The binder, an antibody Fv, covered an acidic face of the flagellar protein FlbD: the edge of a strand, a helix bearing both charged and hydrophobic side chains, and a glutamate-rich C-terminal tail.

FlbD sequence: MIEVTRLNGKGFMLNALHIEQIESFPDTTITLANGKKFVVKENEDQLQEKIISFYRKIQVISLNQGIEEFE

Starting binder: VH: EVQLVESGAEVKKPGSSVKVSCKASGGSIRYLVISWVRQAPGQGLEWMGRISLFPGSIRYAQKFQGRVTITADESTSTAYMELSSLRSEDTAVYYCARLIFRDGYAIMNYWGQGTTVTVSS VL: QSALTQPASVSGSLGQSVTISCTGTSSEIRDDFKASWYQQHPGKAPNLMIYDTKRRRGVSNRFSGSKSGNTASLTISGLQAEDEADYYCSSSTKNSRTVFGGGTKLTVL

Predicted starting complex, target first:
């Protein structure tokens, strides 16, 4: 589950495994595999980060994938 | 570690198109974000766009909107950048890079070797 | 028109320090400004050195990043001949696009 924010400021939880695509018009629209659409405040960069982090958390990708370490 | 290997150098005529490939070796492209950046001789870096397959997402730099098409093929683990209506100004080295996110900022942490495209009249 | 402004060149002597600036000048730049720094040697691909104020793992501690407002700075101390390269800052826009500064050529005297 990832947290996203509706345009009215209300947060809700979304299962990132169901997300098929994200687009901007100019607000970001999430399209689920079942065709449902949500317009959210997060930009595509923010959403991509949340989705990739979720994939890592549930081990769809390795724990090290997409990790760059900084000091 | 995923390696990005780009296709070989190309010489093109004005008005034609070029399609540069970027193969991810050592892993699948399915969950990678691949970015494209070019650099004309003696000039700076110029971001062109990026693609993600899961989730499906494509972004283009405004300068290239309408001329650039970025695609990816999961079965061959290869991303592509196609630039149409080539001009001499499009002579450049074309890089692909793996893009990651930190604090919602895009960072290119791993780069292909670059593909030289020469547009000659 | 570049959204990020860098000086065209800087120079310093071996063993000294130099600082390269990167200023966000466009309304497209995000309010919490963060920049990344890339080093590029001739004929080579760019190499990520710094995100915001932190060094990439394995980058020499002679390289440091700082910021104030919409200006990020890359400082290279103890200059070595190998530091002679082009340096680019980069950031993300509000609409999820990437921008690069024009680049800075560092000459080591």
């Amino acid at each position: 589950m990832i947290e996203v924010t509706r345009l009215n400021g209300k947060g809700f939880m979304l299962n990132a495994l169901h997300i098929e695509q994200i687009e901007s018009f100019p607000d970001t629209t999430i399209t689920l595999a079942n065709g449902k659409k949500f317009v959210v405040k997060e930009n595509e960069d923010q959403l991509q980060e949340k989705i990739i982090s979720f994939y890592r958390k549930i081990q769809v990708i390795s724990l090290n994938q997409g990790i760059e370490e900084f000091e | 570690e995923v390696q990005l290997v780009e296709s070989g150098a190309e010489v093109k005529k004005p008005g034609s198109s070029v399609k540069v490939s970027c193969k991810a070796s050592g892993g699948s492209i399915r969950y990678l974000v691949i970015s494209w950046v070019r650099q004309a001789p003696g000039q700076g870096l110029e971001w062109m766009g990026r693609i993600s397959l899961f989730p499906g997402s494509i972004r283009y730099a405004q300068k290239f909107q309408g001329r650039v098409t970025i695609t990816a093929d999961e079965s061959t683990s290869t991303a592509y950048m196609e630039l149409s209506s080539l001009r001499s100004e499009d002579t450049a080295v074309y890089y692909c890079a793996r893009l990651i996110f930190r604090d919602g900022y895009a960072i290119m942490n791993y780069w292909g070797q670059g593909t030289t495209v020469t547009v000659s009249s | 028109q570049s959204a990020l402004t860098q000086p065209a060149s800087v120079s310093g002597s071996l063993g000294q320090s130099v600082t390269i600036s990167c200023t966000g000048t466009s309304s497209e730049i995000r309010d919490d400004f963060k920049a990344s720094w890339y080093q590029q040697h001739p004929g080579k691909a760019p190499n990520l050195m710094i995100y915001d104020t932190k060094r990439r793992r394995g980058v020499s501690n002679r390289f440091s990043g700082s910021k104030s407002g919409n200006t990020a700075s890359l400082t290279i101390s103890g200059l070595q001949a190998e530091d002679e390269a082009d340096y680019y800052c980069s950031s993300s826009t509000k609409n999820s696009r990437t921008v690069f500064g024009g680049g800075t050529k560092l000459t080591v005297l």

All structures and changes in binding described here were computed, and none was measured. Numbering runs sequentially along each chain rather than following an antibody scheme. Binder residues are marked heavy-chain or light-chain, and all others belong to FlbD.

The first design carried heavy-chain R50L, replacing a CDR-H2 arginine that formed a salt bridge with Asp45 on the FlbD helix. The prediction was favorable, and the design became the running best. The leucine made no steady target contact, but heavy-chain Arg59 and light-chain Arg30 now paired with Asp45, and light-chain Arg97 with Glu44. Hydrogen bonds from heavy-chain Ser57 to Glu44 and from the light-chain Lys94 backbone to Asn43 were lost. Removing one arginine may have let others reach the acidic patch.

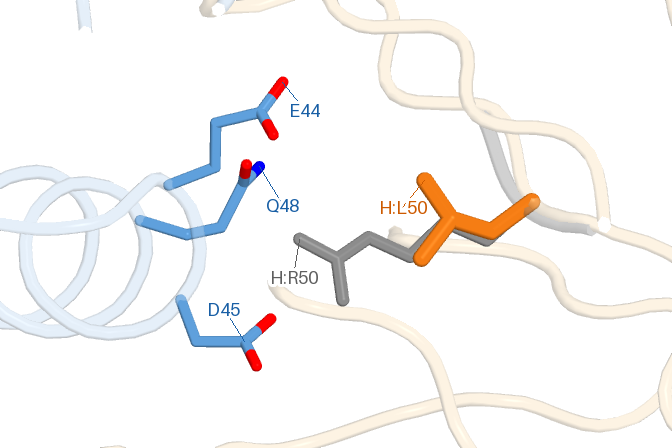
Heavy-chain R50L, with the old side chain gray, the new one orange, and FlbD Glu44, Asp45 and Gln48 blue. Each close-up shows one of several predicted models, with close polar atoms joined by dashes; the discussion ignores those that don't recur across predictions.

Heavy-chain G56Q and S57W came next. The glycine had made backbone hydrogen bonds with Glu20 and Ile22 on the strand, and the serine had rested against Ile22. The pair left the Fv a far weaker predicted binder and was dropped. No reliable pose emerged, so contacts could not explain the result, though tryptophan may have been too bulky beside the strand.

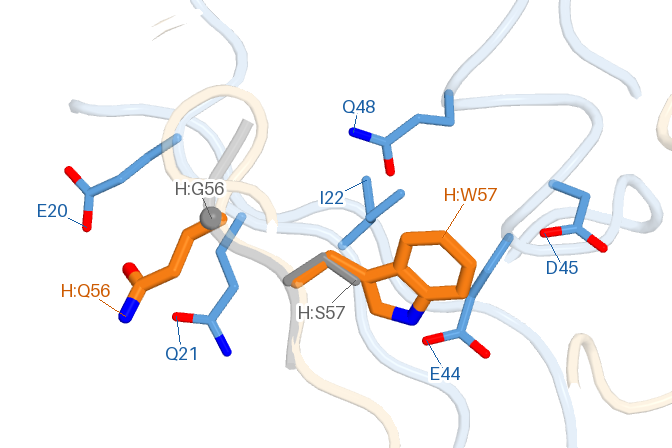
Heavy-chain G56Q and S57W laid onto the earlier pose, with FlbD Glu20, Gln21, Ile22, Glu44, Asp45 and Gln48.

Heavy-chain F54L changed a CDR-H2 phenylalanine that only grazed Tyr55. It yielded a binder predicted to grip FlbD far less firmly than the running best. The leucine settled against Tyr55, while heavy-chain Tyr31 lost its contact with that ring. The exchange was apparently a poor one, despite a new salt bridge between light-chain Arg55 and Glu71.

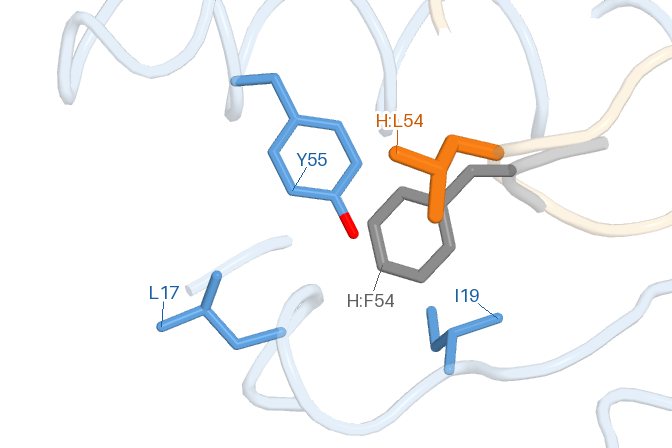
Heavy-chain F54L with FlbD Leu17, Ile19 and Tyr55.

Heavy-chain F101M was paired with light-chain R56K. The CDR-H3 phenylalanine had lain along the helix against Asp45, Gln48, Glu49 and Ile52. The CDR-L2 arginine had touched Glu68 and Phe70 in the tail, forming a salt bridge with the former. With both mutations, the Fv was expected to bind far less tightly. The complex could not be placed with confidence, and neither mutation could be singled out, but conserving hydrophobicity and charge appeared insufficient.

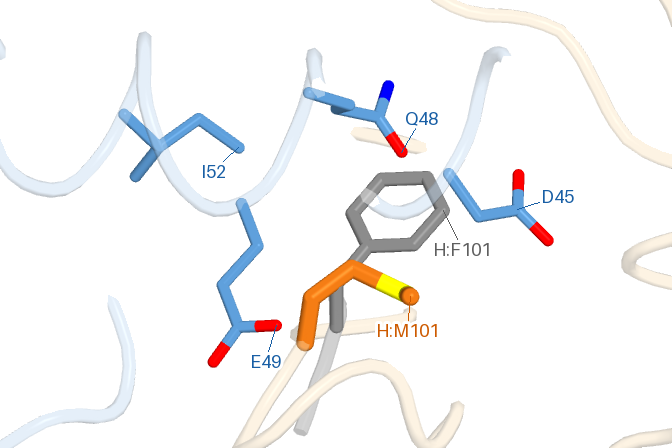
Heavy-chain F101M with FlbD Asp45, Gln48, Glu49 and Ile52.

Light-chain K54A shortened a CDR-L2 lysine that lay against Phe70 and Glu71. The predicted effect was strongly unfavorable. Alanine still touched Phe70 but no longer reached Glu71, and heavy-chain Arg102 lost its hydrogen bond to the Glu68 backbone, although light-chain Arg55 gained a salt bridge with Glu71. The long, positive lysine probably helped position the acidic tail.

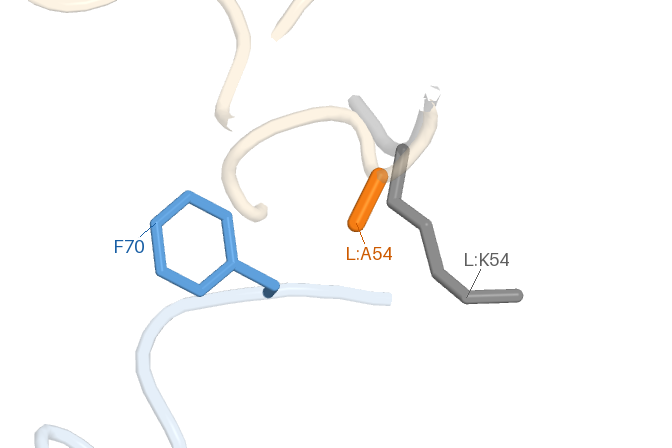
Light-chain K54A beside FlbD Phe70, with the old binder laid onto the new pose.

Heavy-chain F54W and light-chain R56L replaced the phenylalanine that brushed Tyr55 and the arginine that met Glu68 and Phe70. They made the Fv a much weaker binder in the model. Tryptophan contacted Tyr55, and heavy-chain Tyr31 again lost its hold there. Leucine preserved the packing on the tail but could not form the Glu68 salt bridge. Either loss could have contributed.

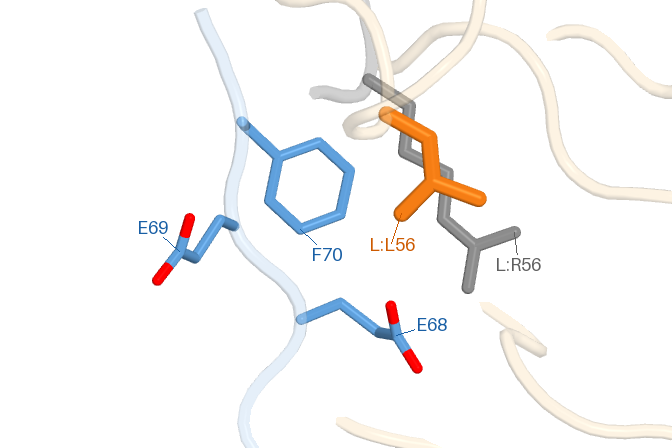
Light-chain R56L with FlbD Glu68, Glu69 and Phe70.

Another design combined heavy-chain F101R, at the phenylalanine on the helix, with light-chain R57H. That CDR-L2 arginine had held Glu69 through packing, a backbone hydrogen bond and a salt bridge. The modelled grip was far less firm than that of the running best. Heavy-chain Arg101 paired with Asp45 but missed Ile52, and heavy-chain Arg59 lost its own Asp45 bridge. The histidine stayed on Glu69 without a salt bridge. Among other shifts, heavy-chain Pro55 left Ile22. A new charge pair seemingly could not repay these losses.

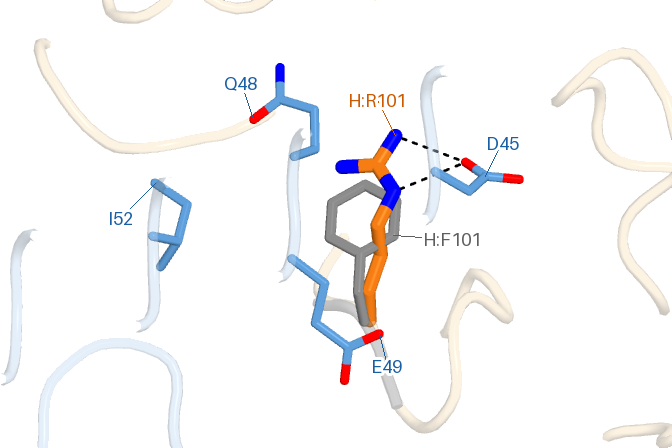
Heavy-chain F101R with FlbD Asp45, Gln48, Glu49 and Ile52.

The same helix-facing phenylalanine and Glu69-binding arginine were then changed by heavy-chain F101L and light-chain R57S. With these, the Fv was expected to bind less tightly, so the running best still carried only heavy-chain R50L. Leucine touched Asp45, Gln48 and Glu49 but not Ile52, and serine kept the backbone bond to Glu69 without the salt bridge. The repeated losses suggested that the aromatic ring, the positive charge or both mattered.

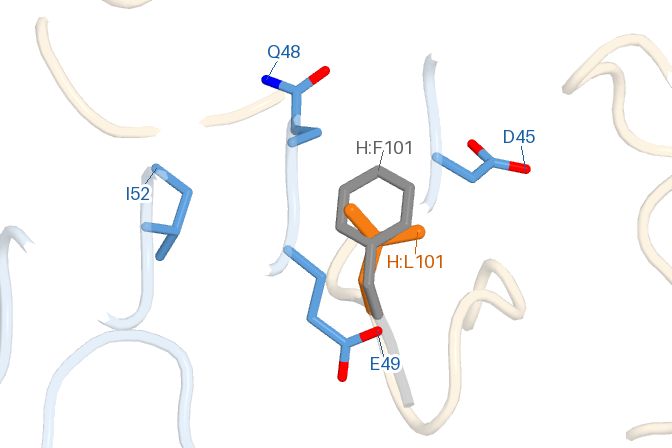
Heavy-chain F101L with FlbD Asp45, Gln48, Glu49 and Ile52.

Heavy-chain G56K and Y110F altered the glycine bonded to the backbone of Glu20 and Ile22 and a CDR-H3 tyrosine that scarcely reached Glu68. The pair was computed to be favorable, and both entered the running best. Lysine retained the backbone bonds and added packing against Gln21, while phenylalanine had no lasting target contact. The extra packing and a positive charge near an acidic strand may have helped, although the mutations were not tested separately.

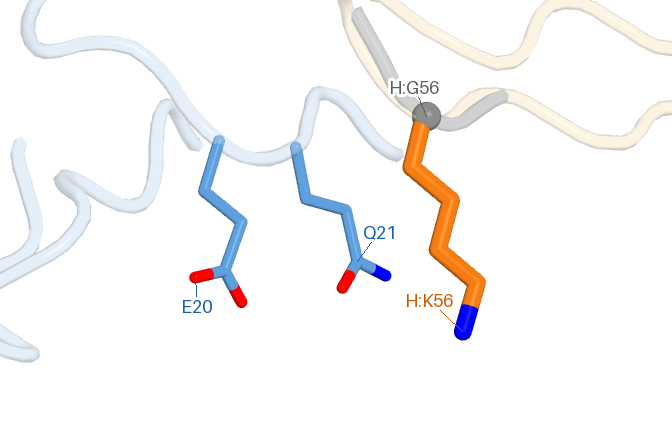
Heavy-chain G56K with FlbD Glu20 and Gln21.

Heavy-chain S57E and G104K replaced the serine against Ile22 and a CDR-H3 glycine whose backbone hydrogen-bonded to Glu49. They left a far weaker predicted binder and were discarded. With no trustworthy pose, the cause remained open. Glutamate might have been repelled by Glu44, or lysine might have distorted a loop that relied on glycine.

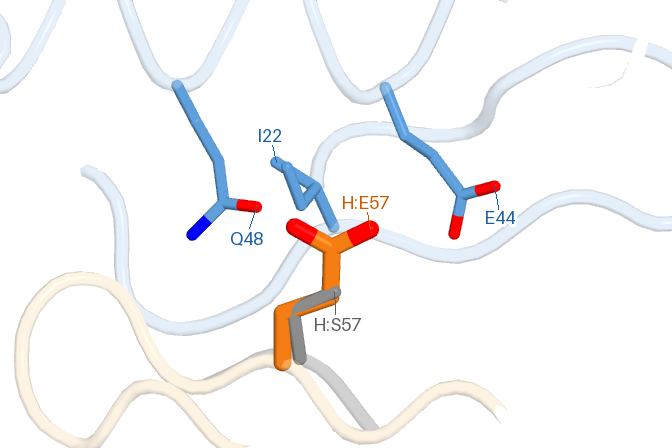
Heavy-chain S57E laid onto the earlier pose, with FlbD Ile22, Glu44 and Gln48.

Light-chain N95R changed a CDR-L3 asparagine in marginal contact with Glu44. The resulting binder was predicted to grip about as firmly as the running best and was not carried forward. Arginine also only skimmed Glu44, suggesting that added positive charge did little without a close partner.

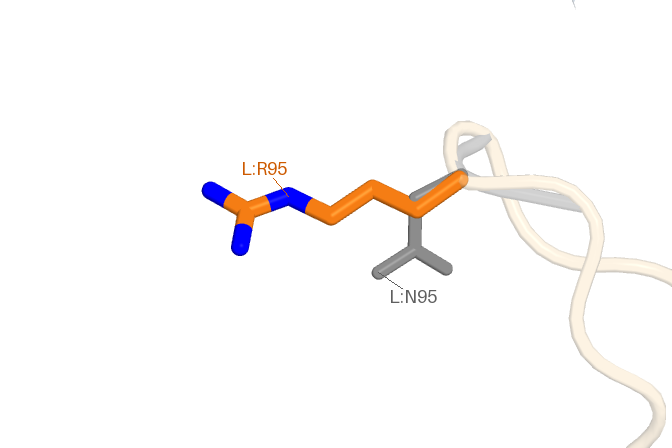
Light-chain N95R, with no FlbD residue near enough to be drawn.

Heavy-chain F54L returned alongside light-chain K54S, changing the phenylalanine at the edge of Tyr55 and the lysine against Phe70 and Glu71. With this pair, binding was expected to be far less tight. Leucine again took over the Tyr55 contact from heavy-chain Tyr31, and serine reached only Phe70. Both changes echoed the earlier single mutations, and gains elsewhere, including heavy-chain Pro55 against Gln48, apparently did not compensate.

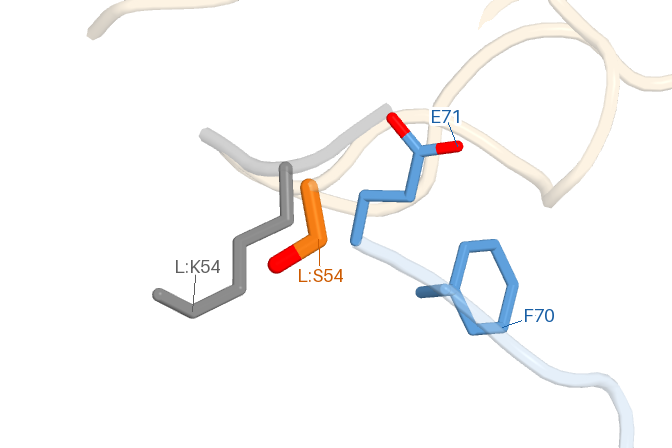
Light-chain K54S with FlbD Phe70 and Glu71.

Heavy-chain S52Q lengthened a CDR-H2 residue that hydrogen-bonded to Gln48. It had essentially no predicted effect and was not kept. Glutamine preserved the bond, which probably explained the tolerance. New packing of heavy-chain Phe54 against Tyr55, and of heavy-chain Pro55 against Ile19 and Tyr55, brought no clear benefit.

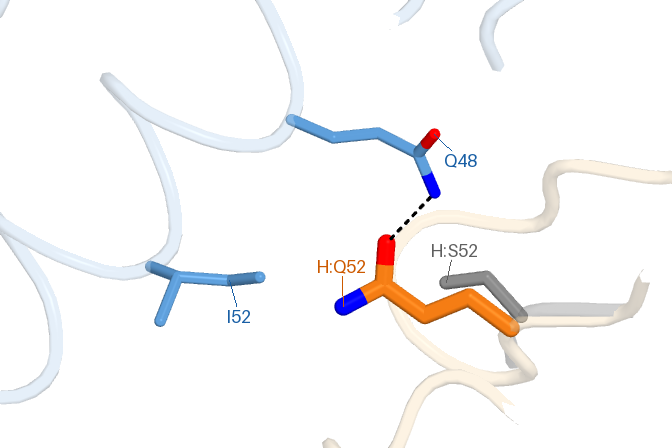
Heavy-chain S52Q with FlbD Gln48 and Ile52.

Heavy-chain S57N and N109Q changed the serine resting on Ile22 and a CDR-H3 asparagine hydrogen-bonded to Glu68. They made the Fv a stronger predicted binder, which became the running best. The new asparagine stayed against Ile22 and hydrogen-bonded to its backbone, as well as to Glu44 and Gln48. The glutamine kept the Glu68 bond, packed against that residue and bonded to the Ile67 backbone. Heavy-chain Pro55 also met Gln48. Both amides plausibly benefited from longer reach, but their shares could not be separated.

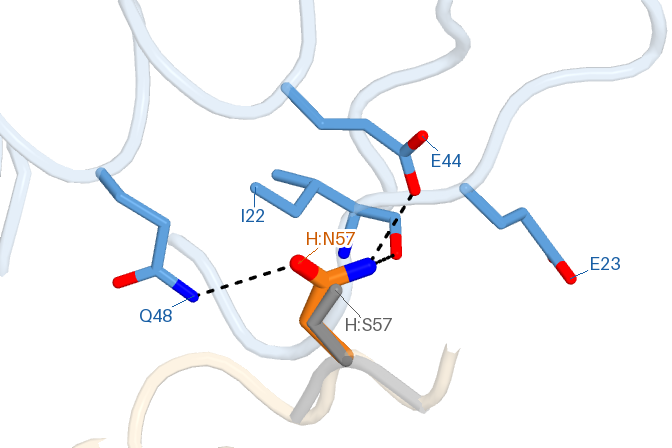
Heavy-chain S57N with FlbD Ile22, Glu23, Glu44 and Gln48.

Heavy-chain Y31I replaced the CDR-H1 tyrosine nestled against Tyr55, Val60 and Ile61. It yielded a binder modelled to grip less firmly than the running best. Isoleucine kept Ile61 and picked up Gln65, but lost Tyr55 and Val60. It was probably too short to span this hydrophobic patch.

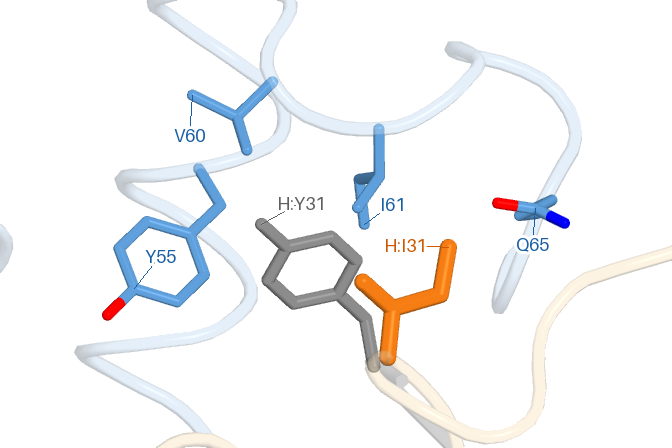
Heavy-chain Y31I with FlbD Tyr55, Val60, Ile61 and Gln65.

The best design overall carried heavy-chain R50L, G56K, S57N, N109Q and Y110F, with the light chain unchanged. It was predicted to bind far better than the starting Fv, through a confidently modelled interface.

Final binder: VH: EVQLVESGAEVKKPGSSVKVSCKASGGSIRYLVISWVRQAPGQGLEWMGLISLFPKNIRYAQKFQGRVTITADESTSTAYMELSSLRSEDTAVYYCARLIFRDGYAIMQFWGQGTTVTVSS VL: QSALTQPASVSGSLGQSVTISCTGTSSEIRDDFKASWYQQHPGKAPNLMIYDTKRRRGVSNRFSGSKSGNTASLTISGLQAEDEADYYCSSSTKNSRTVFGGGTKLTVL

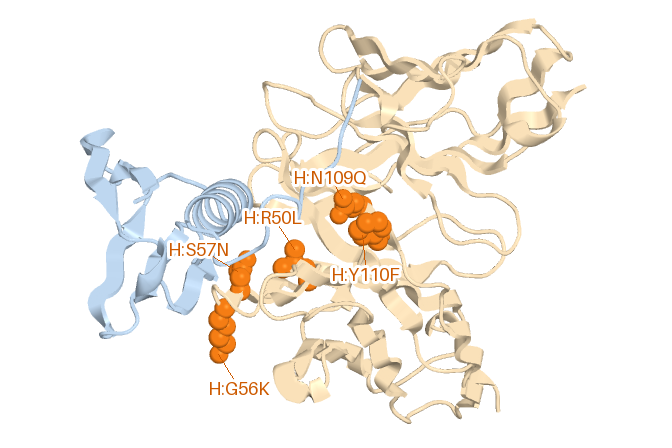
The final complex, with FlbD pale blue, the binder pale orange, and side chains that differ from the start as orange spheres.

Along the FlbD strand and helix, the predictions favored designs with backbone pairing from heavy-chain Lys56 and a compact amide, heavy-chain Asn57, linking the two elements. Heavy-chain Arg59 and light-chain Arg30 met the helix's acidic residues, while leucine was preferred to arginine at heavy-chain position 50. Either serine or glutamine at heavy-chain position 52 could bond to Gln48. The favored designs kept aromatic rings at heavy-chain Tyr31, across Tyr55, Val60 and Ile61, and at heavy-chain Phe101, reaching Ile52. On the tail they used heavy-chain Gln109 and the long, positive side chains of light-chain Lys54, Arg56 and Arg57.

The predictions disfavored shortening light-chain Lys54 or heavy-chain Tyr31, and replacing heavy-chain Phe54 with residues that took Tyr55 away from that tyrosine. On the less certain evidence of paired mutations, they also argued against replacing heavy-chain Phe101 or light-chain Arg56 and Arg57, and against bulky or acidic side chains at heavy-chain position 57.